Student: The target is a bacterial nitrite reductase: MIPVERIPHPGRGANFVDPENGPVWATSALGNANITLIGTDPEGHPDNAFKVVRILEGQGGGSLFIKTHPKSTNLWVDTPLNPASDKAQSVAVFDVNNLDAGYEVLPIAEWADLGPGPKRIVQPEYNMEGDEVWFSVWSGMEEESAIVIVDDKTRELKHVIKGDKIVTPTGKFNNYNTRNEVY

The starting design is a 67-residue minibinder: SLDYSFLTEKQREMLADIQAGEKSQEEIIDEYGDEDLFVALMMIYIEYEMGYFESDEEYLEELRRLN

How does it sit?

Tutor: All structures and binding effects here are computed, not measured. The binder rests mainly on target loops. Its Gln25, in helix 2, hydrogen-bonds to the backbone of target Leu30, Gly31, Gly61 and Gly62. Along helix 3, its Met42, Ile46 and Met50 cover a stretch from target Leu81 and Pro83 to Arg120 and Trp138. Binder Tyr52, in the following loop, reaches target Pro169.

Student: If E26Q and M42W go into the binder, is the complex more or less stable?

Tutor: Less stable, by prediction. Binder Glu26 only grazed target Ala33, while Met42 lay against target Leu81 and Pro83. The variant has no reliable pose, so contacts cannot tell us which mutation is responsible. The starting design remains the running best.

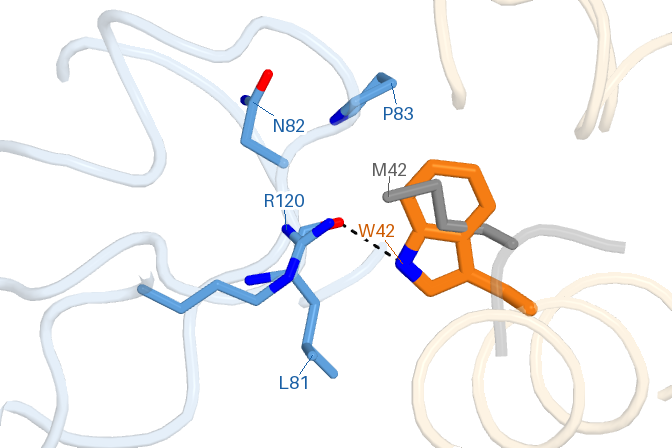
M42W near target Leu81, Pro83 and Arg120, with the old side chain gray, the new one orange and target residues blue. Throughout, dashed lines are the polar contacts of just the one model drawn; some don't hold up in repeat predictions, and the text doesn't count them.

Student: Do S24T, Q25N and I29L together improve binding?

Tutor: Yes, a predicted improvement, and all three carry forward. Binder Asn25 hydrogen-bonds to the backbone of target Leu30 and Leu81, Leu29 now meets target Leu30, and loop residue Thr24 just brushes target Pro83. The pose shifts, trading backbone bonds to target Ala84 and Ser85 for one between binder Glu26 and target Gly31. The shorter amide may let helix 2 settle closer, but the credit is shared.

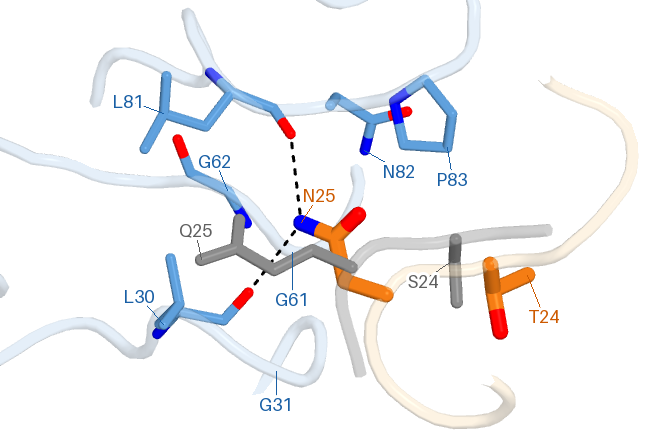
Q25N and S24T near target Leu30, Gly31, Leu81 and Pro83, with the old binder laid onto the new pose.

Student: If we make D36E in helix 3, do we lose affinity?

Tutor: Yes, predicted affinity falls, so Asp36 stays. It scarcely reached target Ile2, and glutamate makes no lasting contact. Elsewhere, binder Met50 loses target Lys119 and Arg120, but other contacts form, so the cause is unclear.

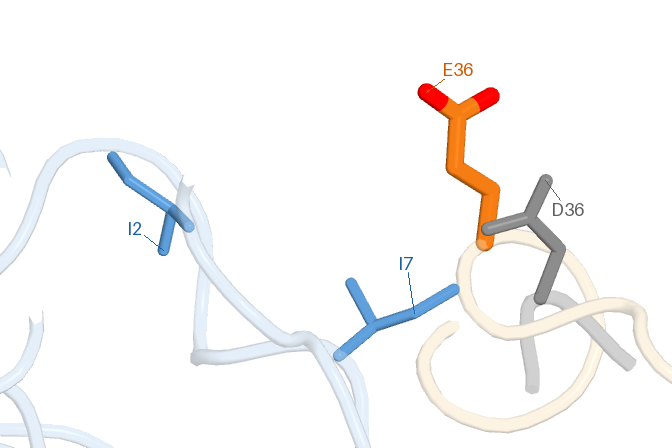
D36E with target Ile2 and Ile7.

Student: Would E13Q with M42W make the complex more or less stable?

Tutor: Far more stable, as modelled, and both join the running best. Position 13, in helix 1, stays off the target. Binder Met42 touched only target Leu81, whereas Trp42 spans Leu81 and Pro83, and binder Ile46 gains target Trp138 and Pro169. A broad ring plausibly suits that nonpolar patch, although this round does not isolate it. M42W fared differently in the first round, so its companion mutation or the pose may matter.

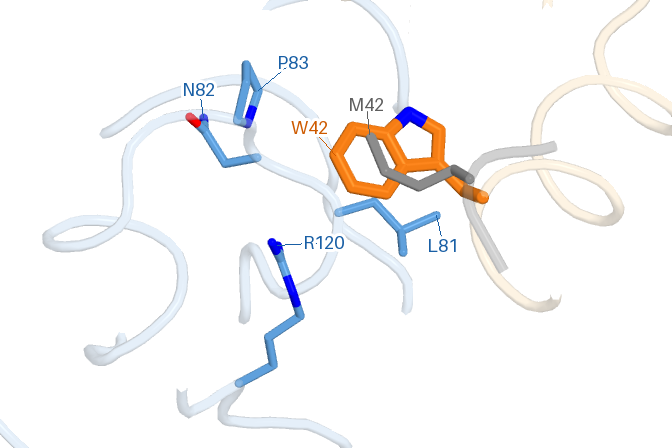
M42W beside target Leu81, Asn82, Pro83 and Arg120.

Student: Is E47R an improvement in binding?

Tutor: Yes, the prediction improves, and Arg47 is kept. Both side chains lie against target Pro169 and Thr170 from helix 3, so the contacts don't explain the gain. Reversing a charge on this acidic binder may help its electrostatics.

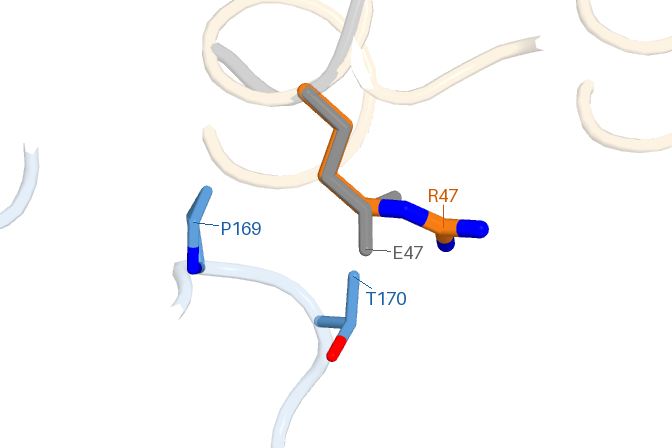
E47R beside target Pro169 and Thr170.

Student: Do N25K, M50Q and Y52F together cost us affinity?

Tutor: Yes, computed affinity falls sharply, and we keep none of them. Binder Asn25 bonded to target backbone, Met50 nestled among target residues including Arg120 and Trp138, and Tyr52 bonded to the backbone of target Ser139. Now the binder sits differently: Lys25 skims target Pro169 and Thr170, Gln50 bonds to the backbone of target Lys162, and Phe52 meets target His159 and Val160. Three apparent anchors change at once, so none can be singled out.

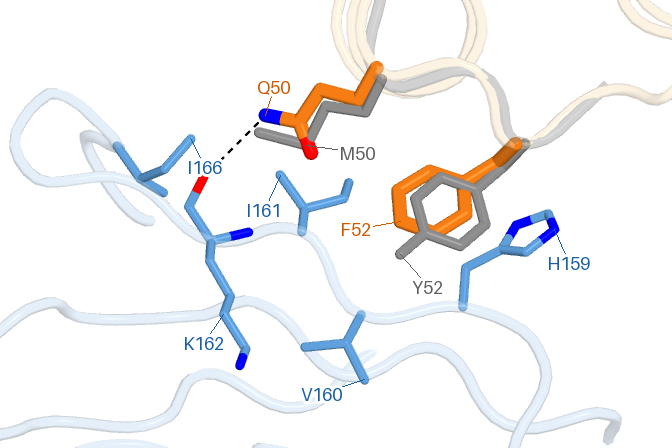
M50Q and Y52F near target His159, Val160 and Lys162, with the old binder laid onto the new pose.

Student: With E26H, W42E and I46W, is the complex more or less stable?

Tutor: Much less stable, in the prediction, with no dependable pose, so the running best stands. Binder Glu26 had a backbone bond to target Gly31, Trp42 covered target Leu81, Asn82, Pro83 and Arg120, and Ile46 fitted against target Arg120, Trp138 and Pro169. A charge on a nonpolar patch or a bulky ring in a tight space could each be costly.

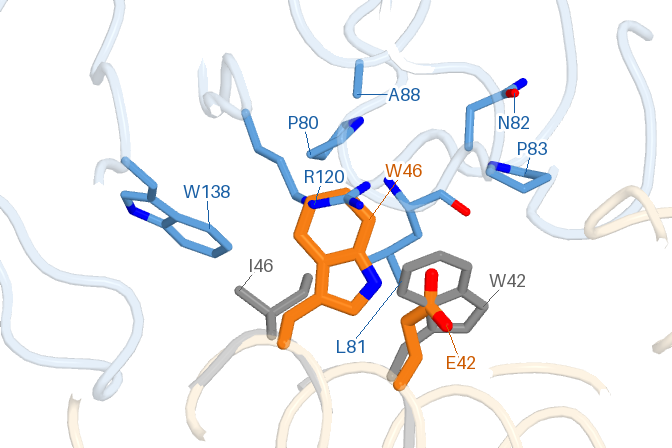
I46W and W42E near target Leu81, Pro83, Arg120 and Trp138, with the variant laid onto the earlier design's pose.

Student: Does combining E35Q, E49N and Y52W improve binding?

Tutor: No, it is a large predicted regression and is dropped. In helix 3, Gln35 touches target Leu30 as Glu35 did, and Asn49 grazes target Pro118 where Glu49 had no stable contact. Binder Trp52 keeps the bond to target Ser139 and still meets Met141 and Pro169, but loses Gly140, Thr168 and Thr170. Binder Ile46 also loses target Pro169. The larger ring may fit poorly, though the other mutations could contribute.

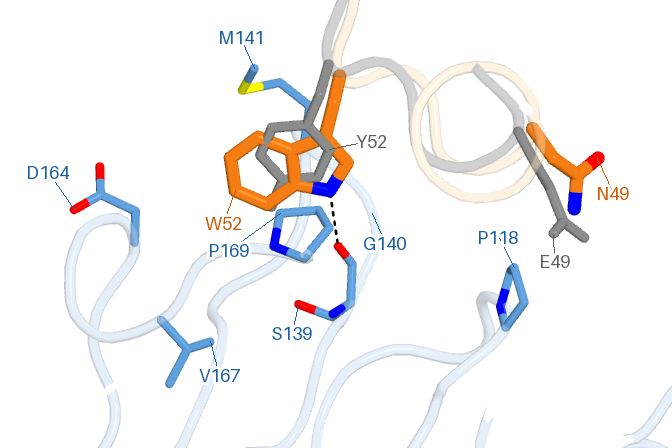
Y52W and E49N near target Pro118, Ser139, Met141 and Pro169.

Student: If we make E49W, do we lose affinity?

Tutor: Yes, expected affinity falls, so we keep Glu49. Unlike glutamate, Trp49 engages target Pro118, Arg120, Trp138, Ser139 and Gly140, with a backbone bond to Met141. But that is the site binder Met50 occupies in the running best. Meanwhile, binder Leu29 and Glu35 lose target Leu30, and Trp42 loses target Pro83. Fitting the ring in may pull the other end of the interface loose.

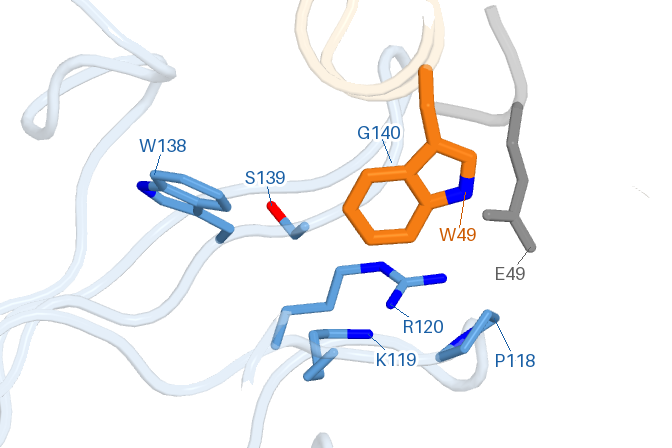
E49W among target Pro118, Arg120, Trp138 and Ser139.

Student: Would E26Q alone make the complex more or less stable?

Tutor: About equally stable, as computed, so Glu26 remains. Gln26 keeps the backbone bond to target Gly31, packs against that residue and adds a hydrogen bond to target Asn32. The backbone bond needs no particular side chain, which may explain the tolerance.

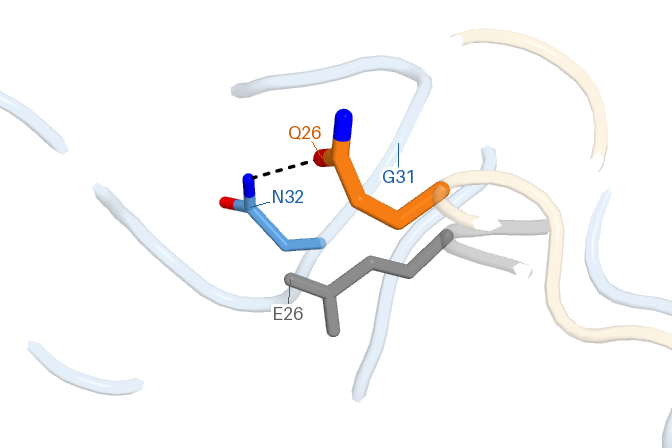
E26Q beside target Gly31 and Asn32.

Student: Is N25Q an improvement?

Tutor: No, predicted binding is far worse, and Asn25 stays. Its bonds to the backbone of target Leu30 and Leu81 give way to a variant with no trustworthy pose. Glutamine has the same amide on a longer arm. The starting pose accommodated it, but this one seems to need the shorter reach.

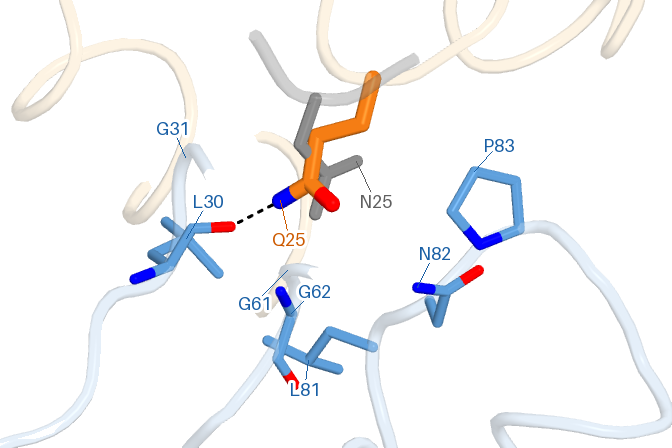
N25Q near target Leu30, Gly31 and Leu81.

Student: Do we lose affinity with D34S?

Tutor: Yes, modelled affinity drops steeply, so we retain Asp34. It sits in a binder loop with no persistent target contact, while Ser34 meets target Trp138 in a different pose. No lost contact at this position explains the result. Perhaps aspartate steadies the start of helix 3.

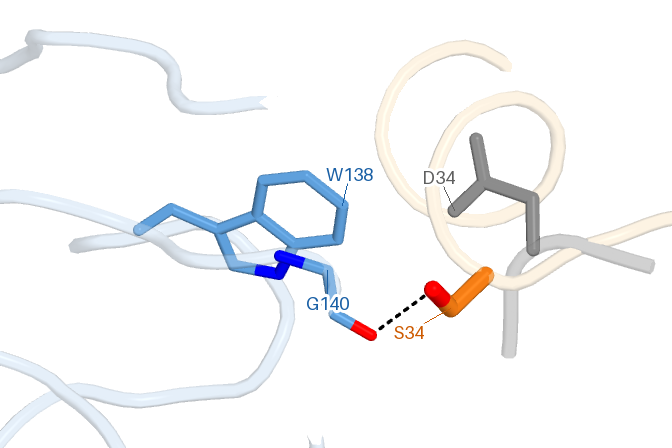
D34S near target Trp138 and Gly140, with the old binder laid onto the new pose.

Student: Would I46L leave the complex more or less stable?

Tutor: Much less stable, by prediction, and Ile46 stays. Leucine still meets target Arg120 and Trp138 but misses Pro169. Binder Trp42 also loses target Pro83, and Met50 loses target Lys119 and Arg120. The two side chains are isomers, so isoleucine's branch near the backbone probably gives a better fit.

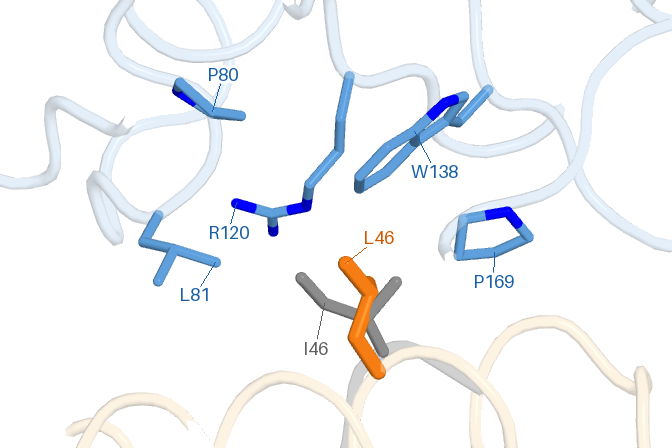
I46L near target Arg120, Trp138 and Pro169.

Student: Does pairing M43E with I46L improve binding?

Tutor: No, it is a severe predicted regression, with no credible pose, and we discard it. Binder Met43 lay against target Trp138, and a carboxylate may suit that ring poorly. But I46L alone was already very costly, so the share due to M43E is unknown.

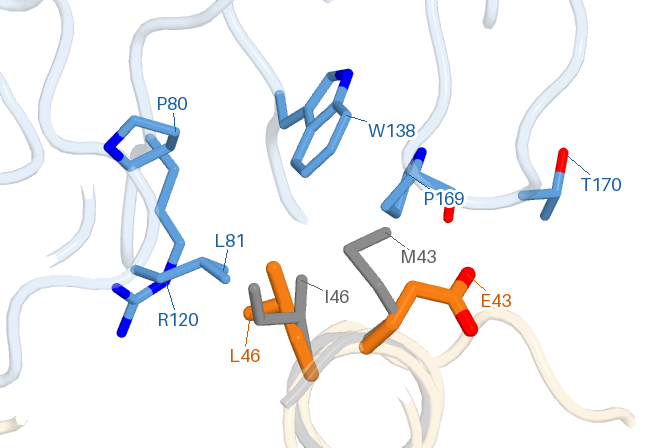
I46L and M43E near target Arg120, Trp138 and Pro169, with the variant laid onto the earlier design's pose.

Student: If we make Y52R, do we lose affinity?

Tutor: Yes, predicted affinity falls a long way, so Tyr52 stays. Arginine preserves the bond to the backbone of target Ser139 and the contact with Pro169, but gives up Gly140, Met141, Thr168 and Thr170. Binder Ile46 and Arg47 lose target Pro169 too. Tryptophan also kept that bond while covering less, which suggests that tyrosine's fit between the loops matters.

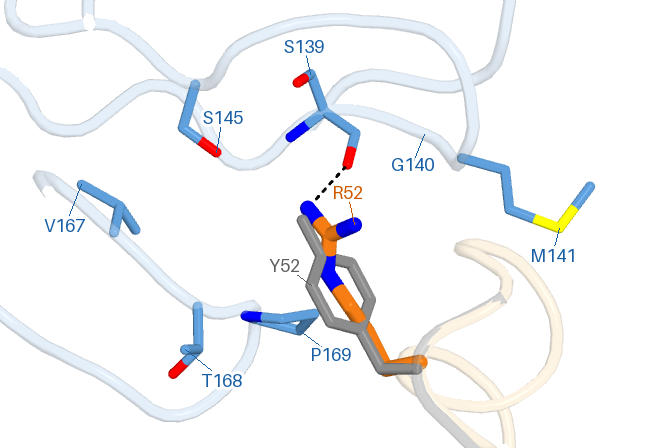
Y52R near target Ser139, Met141 and Pro169.

Student: Which design is best overall?

Tutor: The one carrying E13Q, S24T, Q25N, I29L, M42W and E47R, which has a confidently modelled interface and is predicted to bind far better than the start: SLDYSFLTEKQRQMLADIQAGEKTNEEILDEYGDEDLFVALWMIYIRYEMGYFESDEEYLEELRRLN

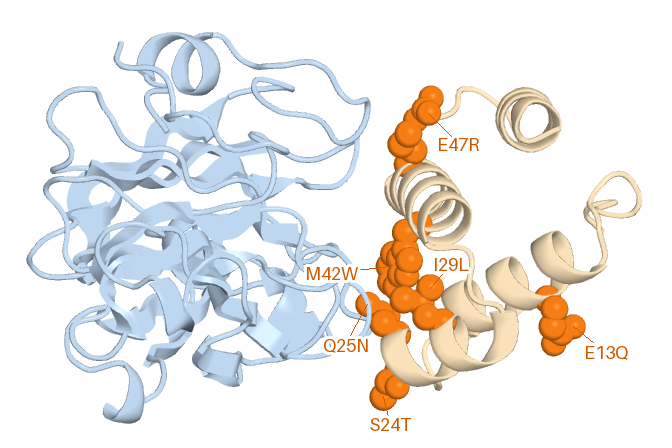
The final complex, with the target pale blue, the binder pale orange and side chains that differ from the start as orange spheres.

Student: So what does this target want from a binder?

Tutor: The predictions favor a short amide at binder position 25, bonding to the backbone of target Leu30 and Leu81, with Leu29 against target Leu30. Along helix 3, they favor a broad ring at 42 over target Leu81 and Pro83, isoleucine at 46 against target Arg120, Trp138 and Pro169, and arginine over glutamate at 47. Binder Met43 and Met50 supply flexible nonpolar packing around target Trp138, and Tyr52 fits between the loops bearing target Ser139 and Pro169. The evidence for 29, 42, 43 and 50 comes only from combined mutations.

Binder position 26 tolerates glutamine. The predictions disfavor longer side chains at 25, leucine at 46, tryptophan at 49 and arginine at 52. They also favor keeping Asp34 and Asp36, so even residues with little target contact can matter.